The target is a flavodoxin-like domain-containing protein from Bacillota.

Target sequence: MKGLIVYSSLSGNTRKVAEAIAEVAEDGELISVKEFQPSMRVNFDLFYVGYWVDKGDCDAASLHMLEQLKDCKIILFGTLGAAECTDYYDRVKASVEAHAAHCHILGHFLCQGAVSEAVIERYRRMAAEHPEDEHRRQQLANYENGKSHPDEQDLANARAFVKAIG

Starting nanobody, numbered sequentially along the chain: QVQLQESGGGLVQPGGSLRLSCAASGSISISYEAGWYRQAPGKQRELVAAISDDWPPSYADSVKGRFTISRDNAKNTVYLQMNSLKPEDTAVYYCTAWSASLNKDYWGQGTQVTVSS

A model of the two together, with the target as the first chain:
Amino acid sequence: MKGLIVYSSLSGNTRKVAEAIAEVAEDGELISVKEFQPSMRVNFDLFYVGYWVDKGDCDAASLHMLEQLKDCKIILFGTLGAAECTDYYDRVKASVEAHAAHCHILGHFLCQGAVSEAVIERYRRMAAEHPEDEHRRQQLANYENGKSHPDEQDLANARAFVKAIG
Amino acid sequence: QVQLQESGGGLVQPGGSLRLSCAASGSISISYEAGWYRQAPGKQRELVAAISDDWPPSYADSVKGRFTISRDNAKNTVYLQMNSLKPEDTAVYYCTAWSASLNKDYWGQGTQVTVSS
Repeated sequence: MKGLIVYSSLSGNTRKVAEAIAEVAEDGELISVKEFQPSMRVNFDLFYVGYWVDKGDCDAASLHMLEQLKDCKIILFGTLGAAECTDYYDRVKASVEAHAAHCHILGHFLCQGAVSEAVIERYRRMAAEHPEDEHRRQQLANYENGKSHPDEQDLANARAFVKAIG
Repeated sequence: QVQLQESGGGLVQPGGSLRLSCAASGSISISYEAGWYRQAPGKQRELVAAISDDWPPSYADSVKGRFTISRDNAKNTVYLQMNSLKPEDTAVYYCTAWSASLNKDYWGQGTQVTVSS
């Protein structure tokens, strides 16, 4: 089965996951979403579509890509700034999958990626302004711990995910 | 330039419902995090609900179970559904948003919600 790995990446997080997937995707070709053309569909049997989370959903470029994959077999993967939270990760996955109802979705992987310094500084200011707010401190700690993500364990999990699909 | 426009405020009886809307204008989505604050006369402004890229919605304890924040990304709009309203919910409600790319906070002018018999 000839696969195309297409990713949209803001700061490199999703690219790292895409590169890890490309290491184990048999006969996989790796491109940025900016390089994708609809005519490429006829050359591939499987599409790995990589997104970053924007407003709780896939980013606009990935959304546009998904609209062009009617009746295709796809594997979804993405990154967001928060560490694993089963309830919220499931909600994000469901939102993204709703945009791909016209596709045959074989699987969906999501992991943490690093956020920009602007985001971290914002959460530092909010935590400092309201030191009693444990919720804001927990979010800040999550982002600070997330600076190394996607880490080697995340990438190993992405590889295992792809291998488990076959 | 981005502007936030609230709507949906008004007078309602206790136990009633209102739906506030906050539409962002401009050519670029500006919100990494958006939310609703309120300020009652003589009180400090308080966070009511927030929604973000990375986190499930969050709520002040006083409104949990009664208020729901949501968004419509295609319309660049954030909503606050307010059910089971109480007189203590009376306040001016402000929409806020923060743009990570611009590192800038935006505030609406506020909409009055009055819960009274």

Every structure and effect on binding described here is computed, not measured in an experiment.

## Design 1: W55F

Q: In the binder's CDR2 loop, W55 rests against target A82, Q139 and N142. What happens with the smaller ring of W55F?

A: The replacement is predicted to be neutral and is not kept. F55 touches the same residues plus target Y143, which suggests that one ring covers this patch adequately.

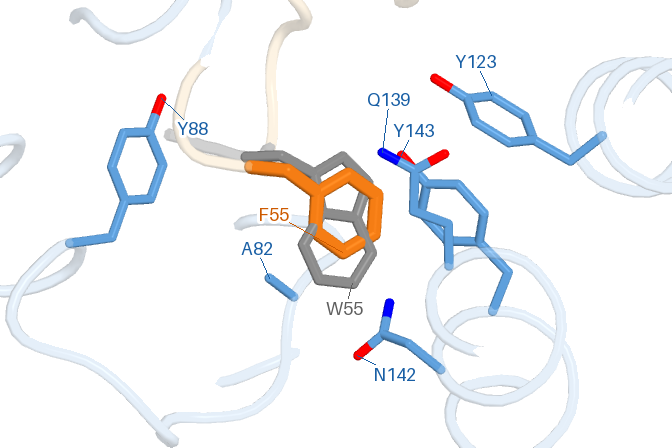
W55F near target A82, Q139 and N142, with the old side chain gray, the new one orange and target residues blue. Each close-up shows one of several predicted models, with close polar atoms joined by dashes; the text goes by what most predictions agree on, which may be fewer bonds.

## Design 2: D54L, W55Q, P57Y

Q: Binder D54 hydrogen-bonds to target Y143 and the G81 backbone, W55 covers target A82, and binder P57 has no regular partner. How do D54L, W55Q and P57Y fare together?

A: They bring a large predicted loss. The model cannot place the binder reliably. Removing a polar anchor and its neighboring ring may be responsible, but the effects cannot be separated.

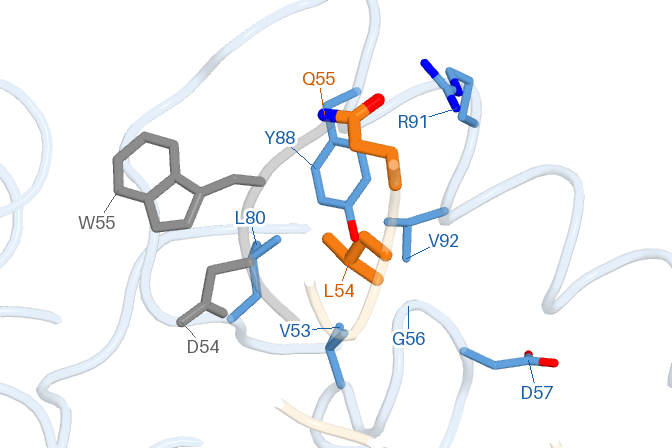
D54L and W55Q, overlaid on the earlier pose near target V53, L80 and Y88.

## Design 3: S31K, D53E, S58I

Q: Binder S31 grazes target K55, binder D53 lies against that lysine and near target D54, and binder S58 meets target H135. What do S31K, D53E and S58I do?

A: The set is predicted to be strongly deleterious, and no dependable complex emerges. All three side chains grow, so crowding is one possible cause.

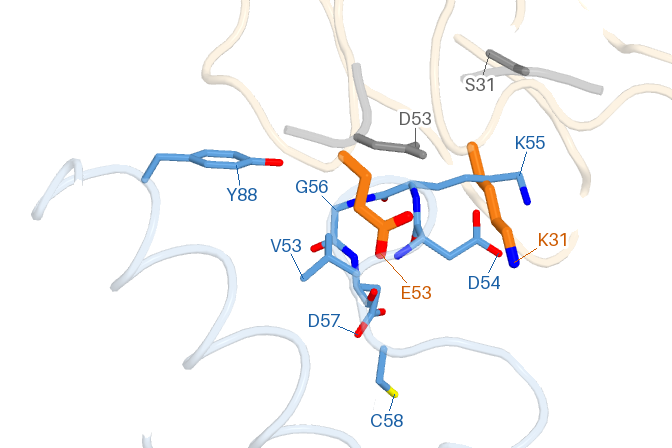
D53E and S31K, overlaid on the earlier pose near target D54 and K55.

## Design 4: Y32L, P56V, A100G

Q: The binder's Y32 contacts target V119 and Y143, its P56 leans on target Y88, and its A100 skims target A118 and V119. What comes of Y32L, P56V and A100G?

A: A large loss is predicted, with the binding geometry uncertain. Leucine lacks tyrosine's hydrogen-bonding hydroxyl, while removing a proline and adding a glycine may loosen the loops.

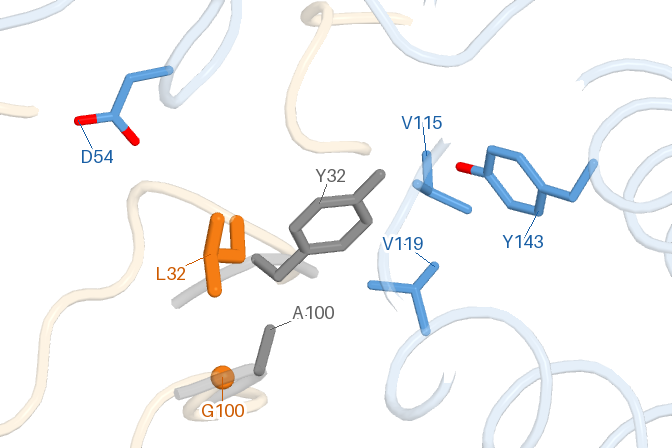
Y32L and A100G, overlaid on the earlier pose near target V119 and Y143.

## Design 5: D54H

Q: Binder D54 links the target's G81 backbone and Y143. Can histidine take on that role in D54H?

A: This replacement is predicted to be highly deleterious. H54 still touches G81 but makes neither hydrogen bond, and binder N73 loses its bond to the target K55 backbone. New salt bridges to target R122 and R125 do not compensate. The site probably suits a compact carboxylate better than a ring.

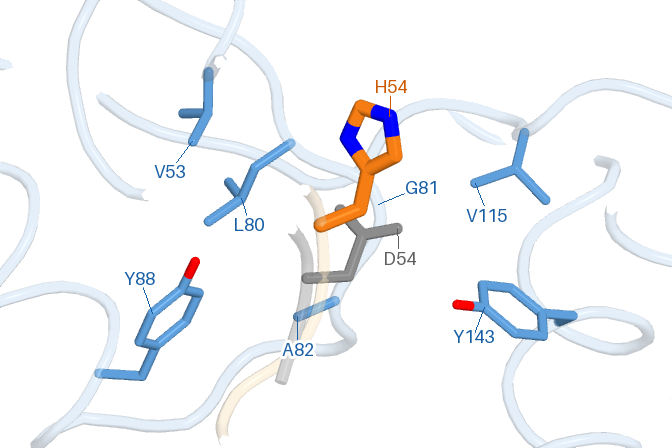
D54H beside target G81, A82 and Y143.

## Design 6: Y32L, P57T, N103W

Q: Binder Y32 touches target V119 and Y143, binder P57 has no lasting contact, and binder N103 just reaches target R125. What is the effect of Y32L, P57T and N103W?

A: The result is a predicted loss. The binder shifts, with W103 lying against target E121, R122 and R125, and T57 bonding to target R91. However, L32 has no steady partner and binder D54 loses both hydrogen bonds. The new contacts seem to cost more valuable ones.

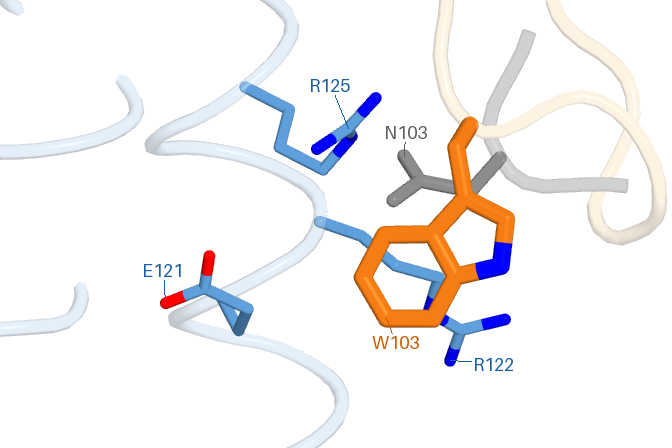
N103W near target E121, R122 and R125, with the old binder overlaid on the new pose.

## Design 7: D53G

Q: Binder D53 rests on target K55, close to the like charge of target D54. What if D53G removes the side chain?

A: The predicted loss is large, and the binder finds no clear position. Any relief from repulsion is probably outweighed by lost packing and a more flexible CDR2.

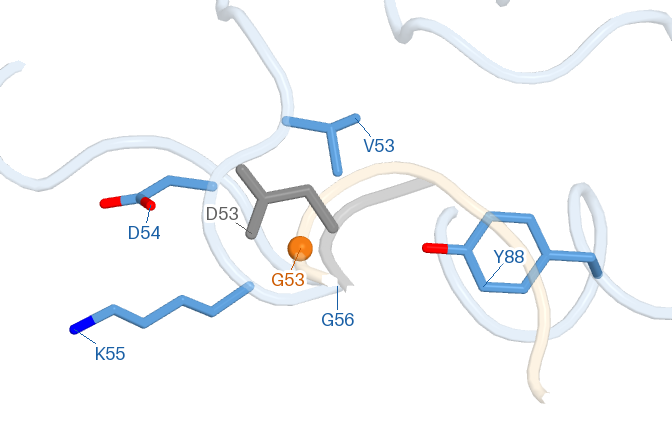
D53G beside target D54, K55 and G56.

## Design 8: D53K, D54V, W98M

Q: Binder D53 neighbors target D54 and K55, binder D54 bonds to target G81 and Y143, and W98 in CDR3 covers target A118, V119 and R122. How about D53K, D54V and W98M?

A: Together they are predicted to be strongly deleterious. Without a trustworthy pose the cause is unclear, though valine cannot make aspartate's side-chain bonds and methionine offers less surface than tryptophan.

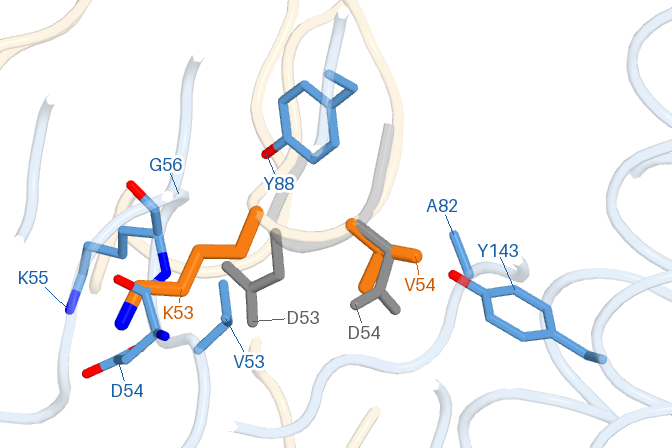
D53K and D54V, overlaid on the earlier pose near target D54, K55 and Y143.

## Design 9: D54Q, S58T, N103Q

Q: The binder's D54 engages target G81 and Y143, its S58 touches target H135, and its N103 brushes target R125. What follows from the all-polar set D54Q, S58T and N103Q?

A: A large predicted loss follows. T58 and Q103 keep the same partners, while Q54 bonds to the target backbone at V53, G81 and A82 and rests against Y143. These contacts do not explain the loss, although glutamine's extra length or missing charge might.

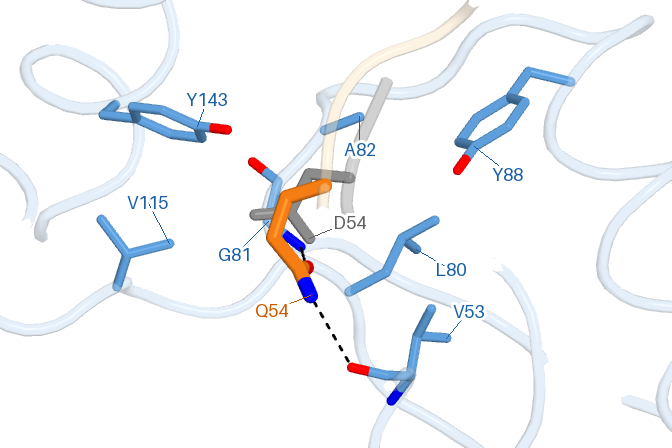
D54Q among target V53, G81, A82 and Y143.

## Design 10: S31M

Q: Binder S31, in CDR1, makes only glancing contact with target K55. Does the longer side chain of S31M matter?

A: It is predicted to be neutral, so the starting nanobody remains the best design so far. M31 hardly engages K55 either, suggesting a position at the interface's edge.

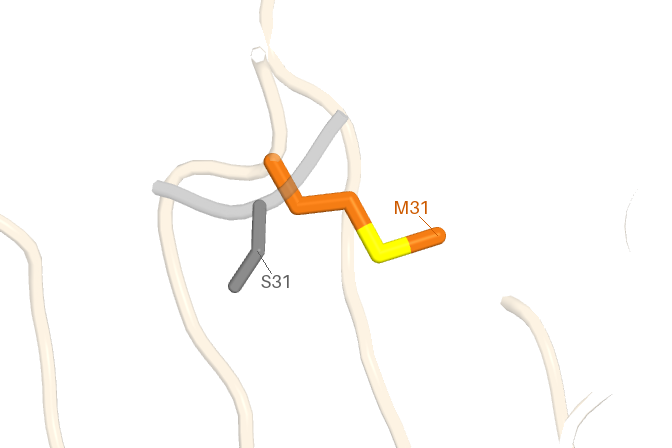
S31M, with no target residue close enough to draw.

## Design 11: D105E

Q: Binder D105, in CDR3, forms a salt bridge with target R122. What happens when D105E keeps the charge and adds a carbon?

A: The model predicts a large loss and gives no reliable arrangement. The salt bridge may depend on reach as well as charge.

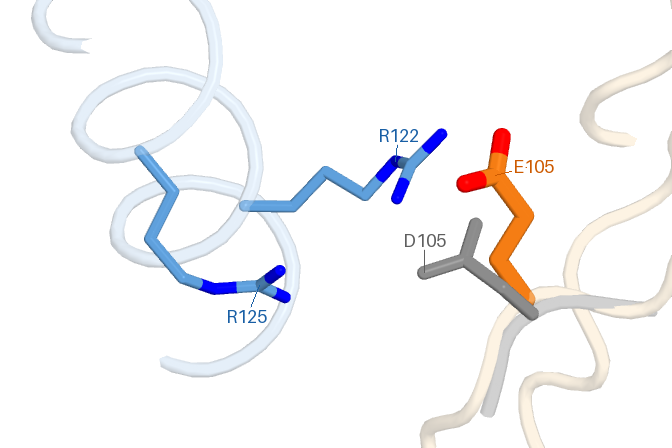
D105E, overlaid on the earlier pose near target R122 and R125.

## Design 12: Y32K, W55G, S58P

Q: Binder Y32, W55 and S58 sit against target V119, A82 and H135, respectively. How does the interface respond to Y32K, W55G and S58P?

A: This combination is predicted to be severely deleterious, leaving the pose unresolved. Two aromatic side chains disappear and proline constrains the backbone, and any of these changes could contribute.

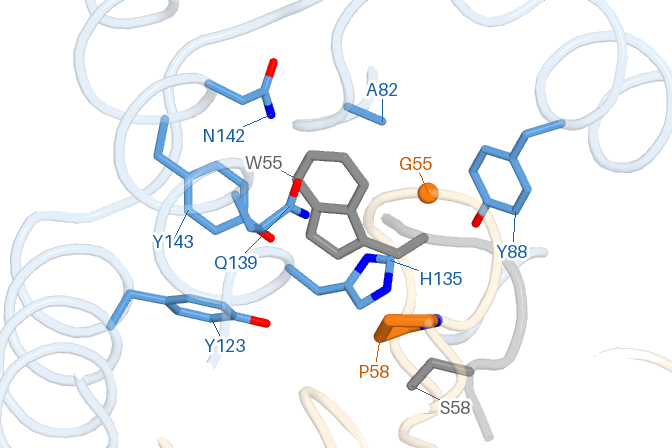
W55G and S58P near target A82, H135 and Q139.

## Design 13: S31A, S52T, W55F

Q: Binder S31 and S52 lightly touch target K55 and Y123, respectively, while W55 covers target A82, Q139 and N142. What do S31A, S52T and W55F produce?

A: They produce a predicted gain and become the best design so far. A31 stays peripheral, T52 grazes target Y123, Q139 and Y143, and F55 adds contact with target Y143 and a backbone hydrogen bond to Y88. Binder D53 gains a salt bridge to target K55, while binder D54 loses its Y143 bond. CDR2 may settle in more snugly. Since W55F alone is neutral, the gain probably involves the other replacements or the combination.

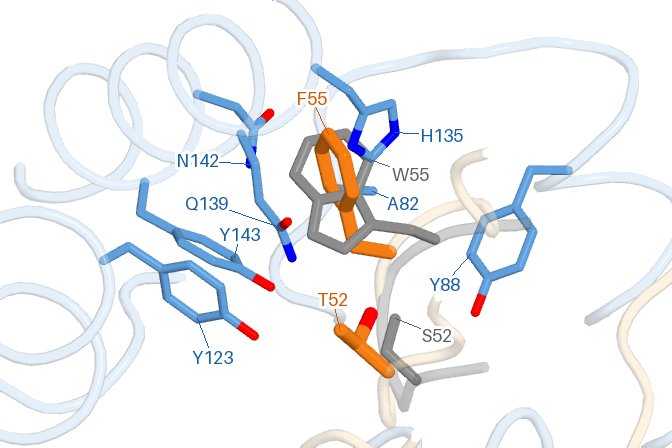
W55F and S52T near target Y88, Y123, Q139 and Y143.

## Design 14: D54Y

Q: Binder D54 now nestles against target V53 and L80 and bonds to the backbone of G81 and A82. What does D54Y do here?

A: It causes a large predicted loss, with no convincing placement of the binder. Tyrosine is probably too bulky for a site so close to the target backbone.

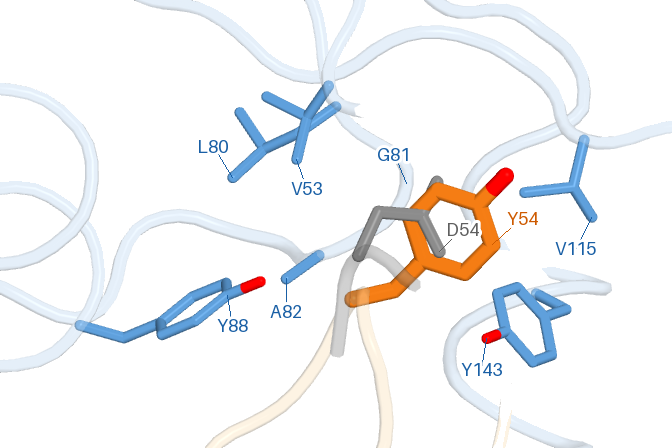
D54Y among target V53, L80, G81 and A82.

## Design 15: D53N

Q: Binder D53 has a salt bridge to target K55 but also lies near the negative target D54. How does the uncharged replacement D53N compare?

A: It is predicted to be beneficial and joins the best design so far. N53 gives up the salt bridge, rests against target D54 and bonds to the target backbone at V53, K55 and G56. Binder T52, D54 and P56 gain hydrogen bonds to target Q139, Y143 and H135, respectively. Asparagine likely removes repulsion while keeping the shape and polarity that glycine lacks.

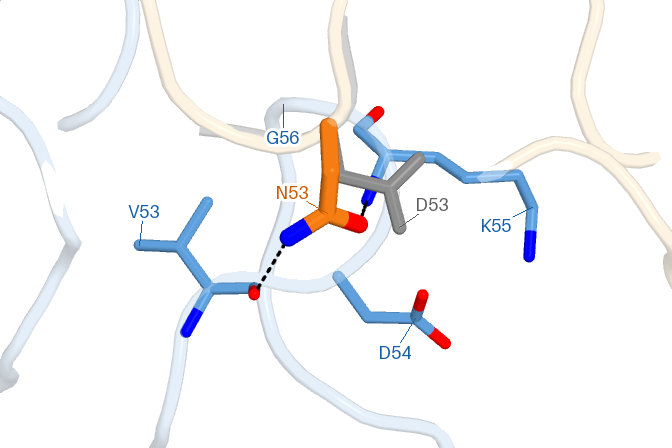
D53N beside target V53, D54, K55 and G56.

## Design 16: T52V

Q: Binder T52 now hydrogen-bonds to target Q139. What if T52V exchanges its hydroxyl for a methyl group?

A: The exchange is predicted to be strongly deleterious, and the pose becomes uncertain. Because the two residues are similar in size, the hydroxyl appears to be what matters.

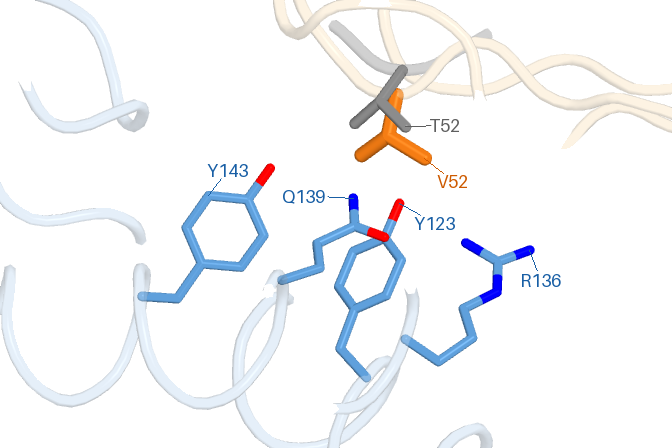
T52V, overlaid on the earlier pose near target Y123, Q139 and Y143.

## Design 17: P56A

Q: Binder P56 lies against target Y88, and its backbone bonds to target H135. What is the effect of P56A?

A: The outcome is a large predicted loss. A56 still touches Y88, but the H135 bond is gone, and added contacts with target K55 and Y143 do not make up for it. Proline's ring may hold CDR2 in a shape that fits.

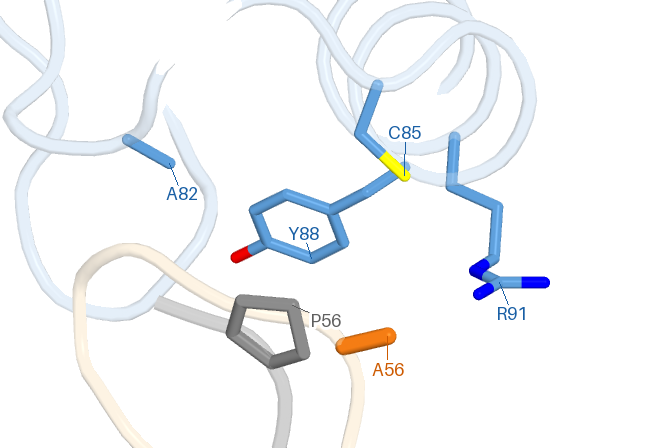
P56A near target A82, Y88 and R91.

## Design 18: S29Y, D54L, W98D

Q: Binder S29 skims target K55, binder D54 bonds to target G81, A82 and Y143, and binder W98 covers target V119 and R122. Where do S29Y, D54L and W98D lead?

A: They lead to a large predicted loss, without a well-defined complex. Losing the carboxylate at 54 and the broad ring at 98 are plausible causes, though neither is isolated here.

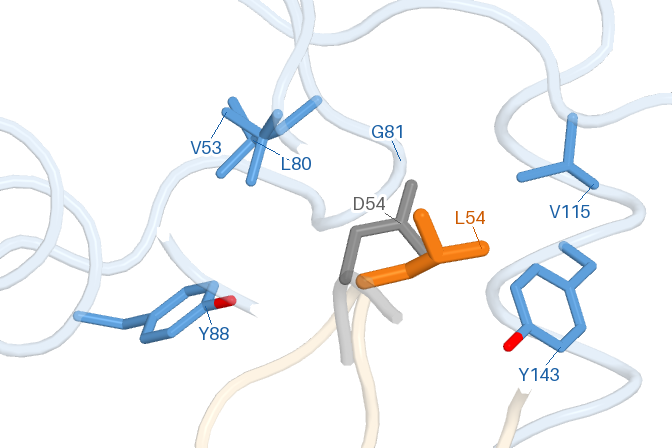
D54L near target V53, L80, G81 and Y143.

## What this target wants

The best design overall is design 15, which carries S31A, S52T, D53N and W55F and shows a large predicted gain over the start.

Final sequence: QVQLQESGGGLVQPGGSLRLSCAASGSISIAYEAGWYRQAPGKQRELVAAITNDFPPSYADSVKGRFTISRDNAKNTVYLQMNSLKPEDTAVYYCTAWSASLNKDYWGQGTQVTVSS

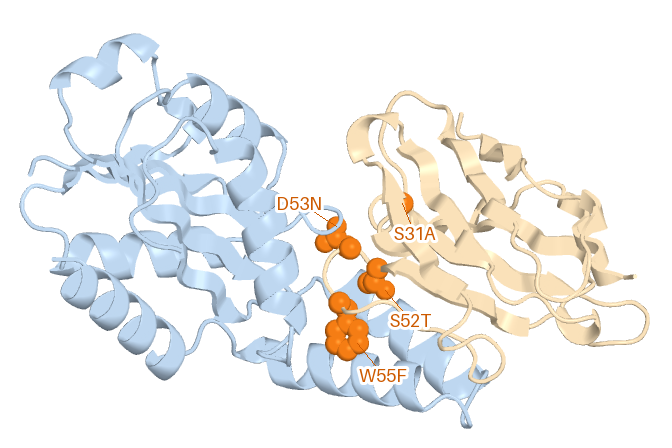
The final complex, with the target pale blue, the binder pale orange and side chains that differ from the start as orange spheres.

The predictions favor an interface centered on CDR2, with short polar side chains at binder positions 52 to 54. T52 offers a hydroxyl to target Q139, N53 places a neutral amide beside target D54, and binder D54 bonds to the target's G81 backbone and Y143. Next come an aromatic ring at 55, where phenylalanine suffices, and proline at 56 against target Y88.

Outside CDR2, the favored design keeps Y32 and W98 against the target helix bearing V119, although neither is tested alone. Binder E33 pairs with target R136, binder D105 with target R122, and framework residues R71 and N73 hold target K55. Binder position 31 appears tolerant.

The predictions disfavor valine at 52, glycine at 53, alanine at 56 and a longer acid at 105. Every design that replaces binder D54 shows a large predicted loss, even when it gains contacts elsewhere.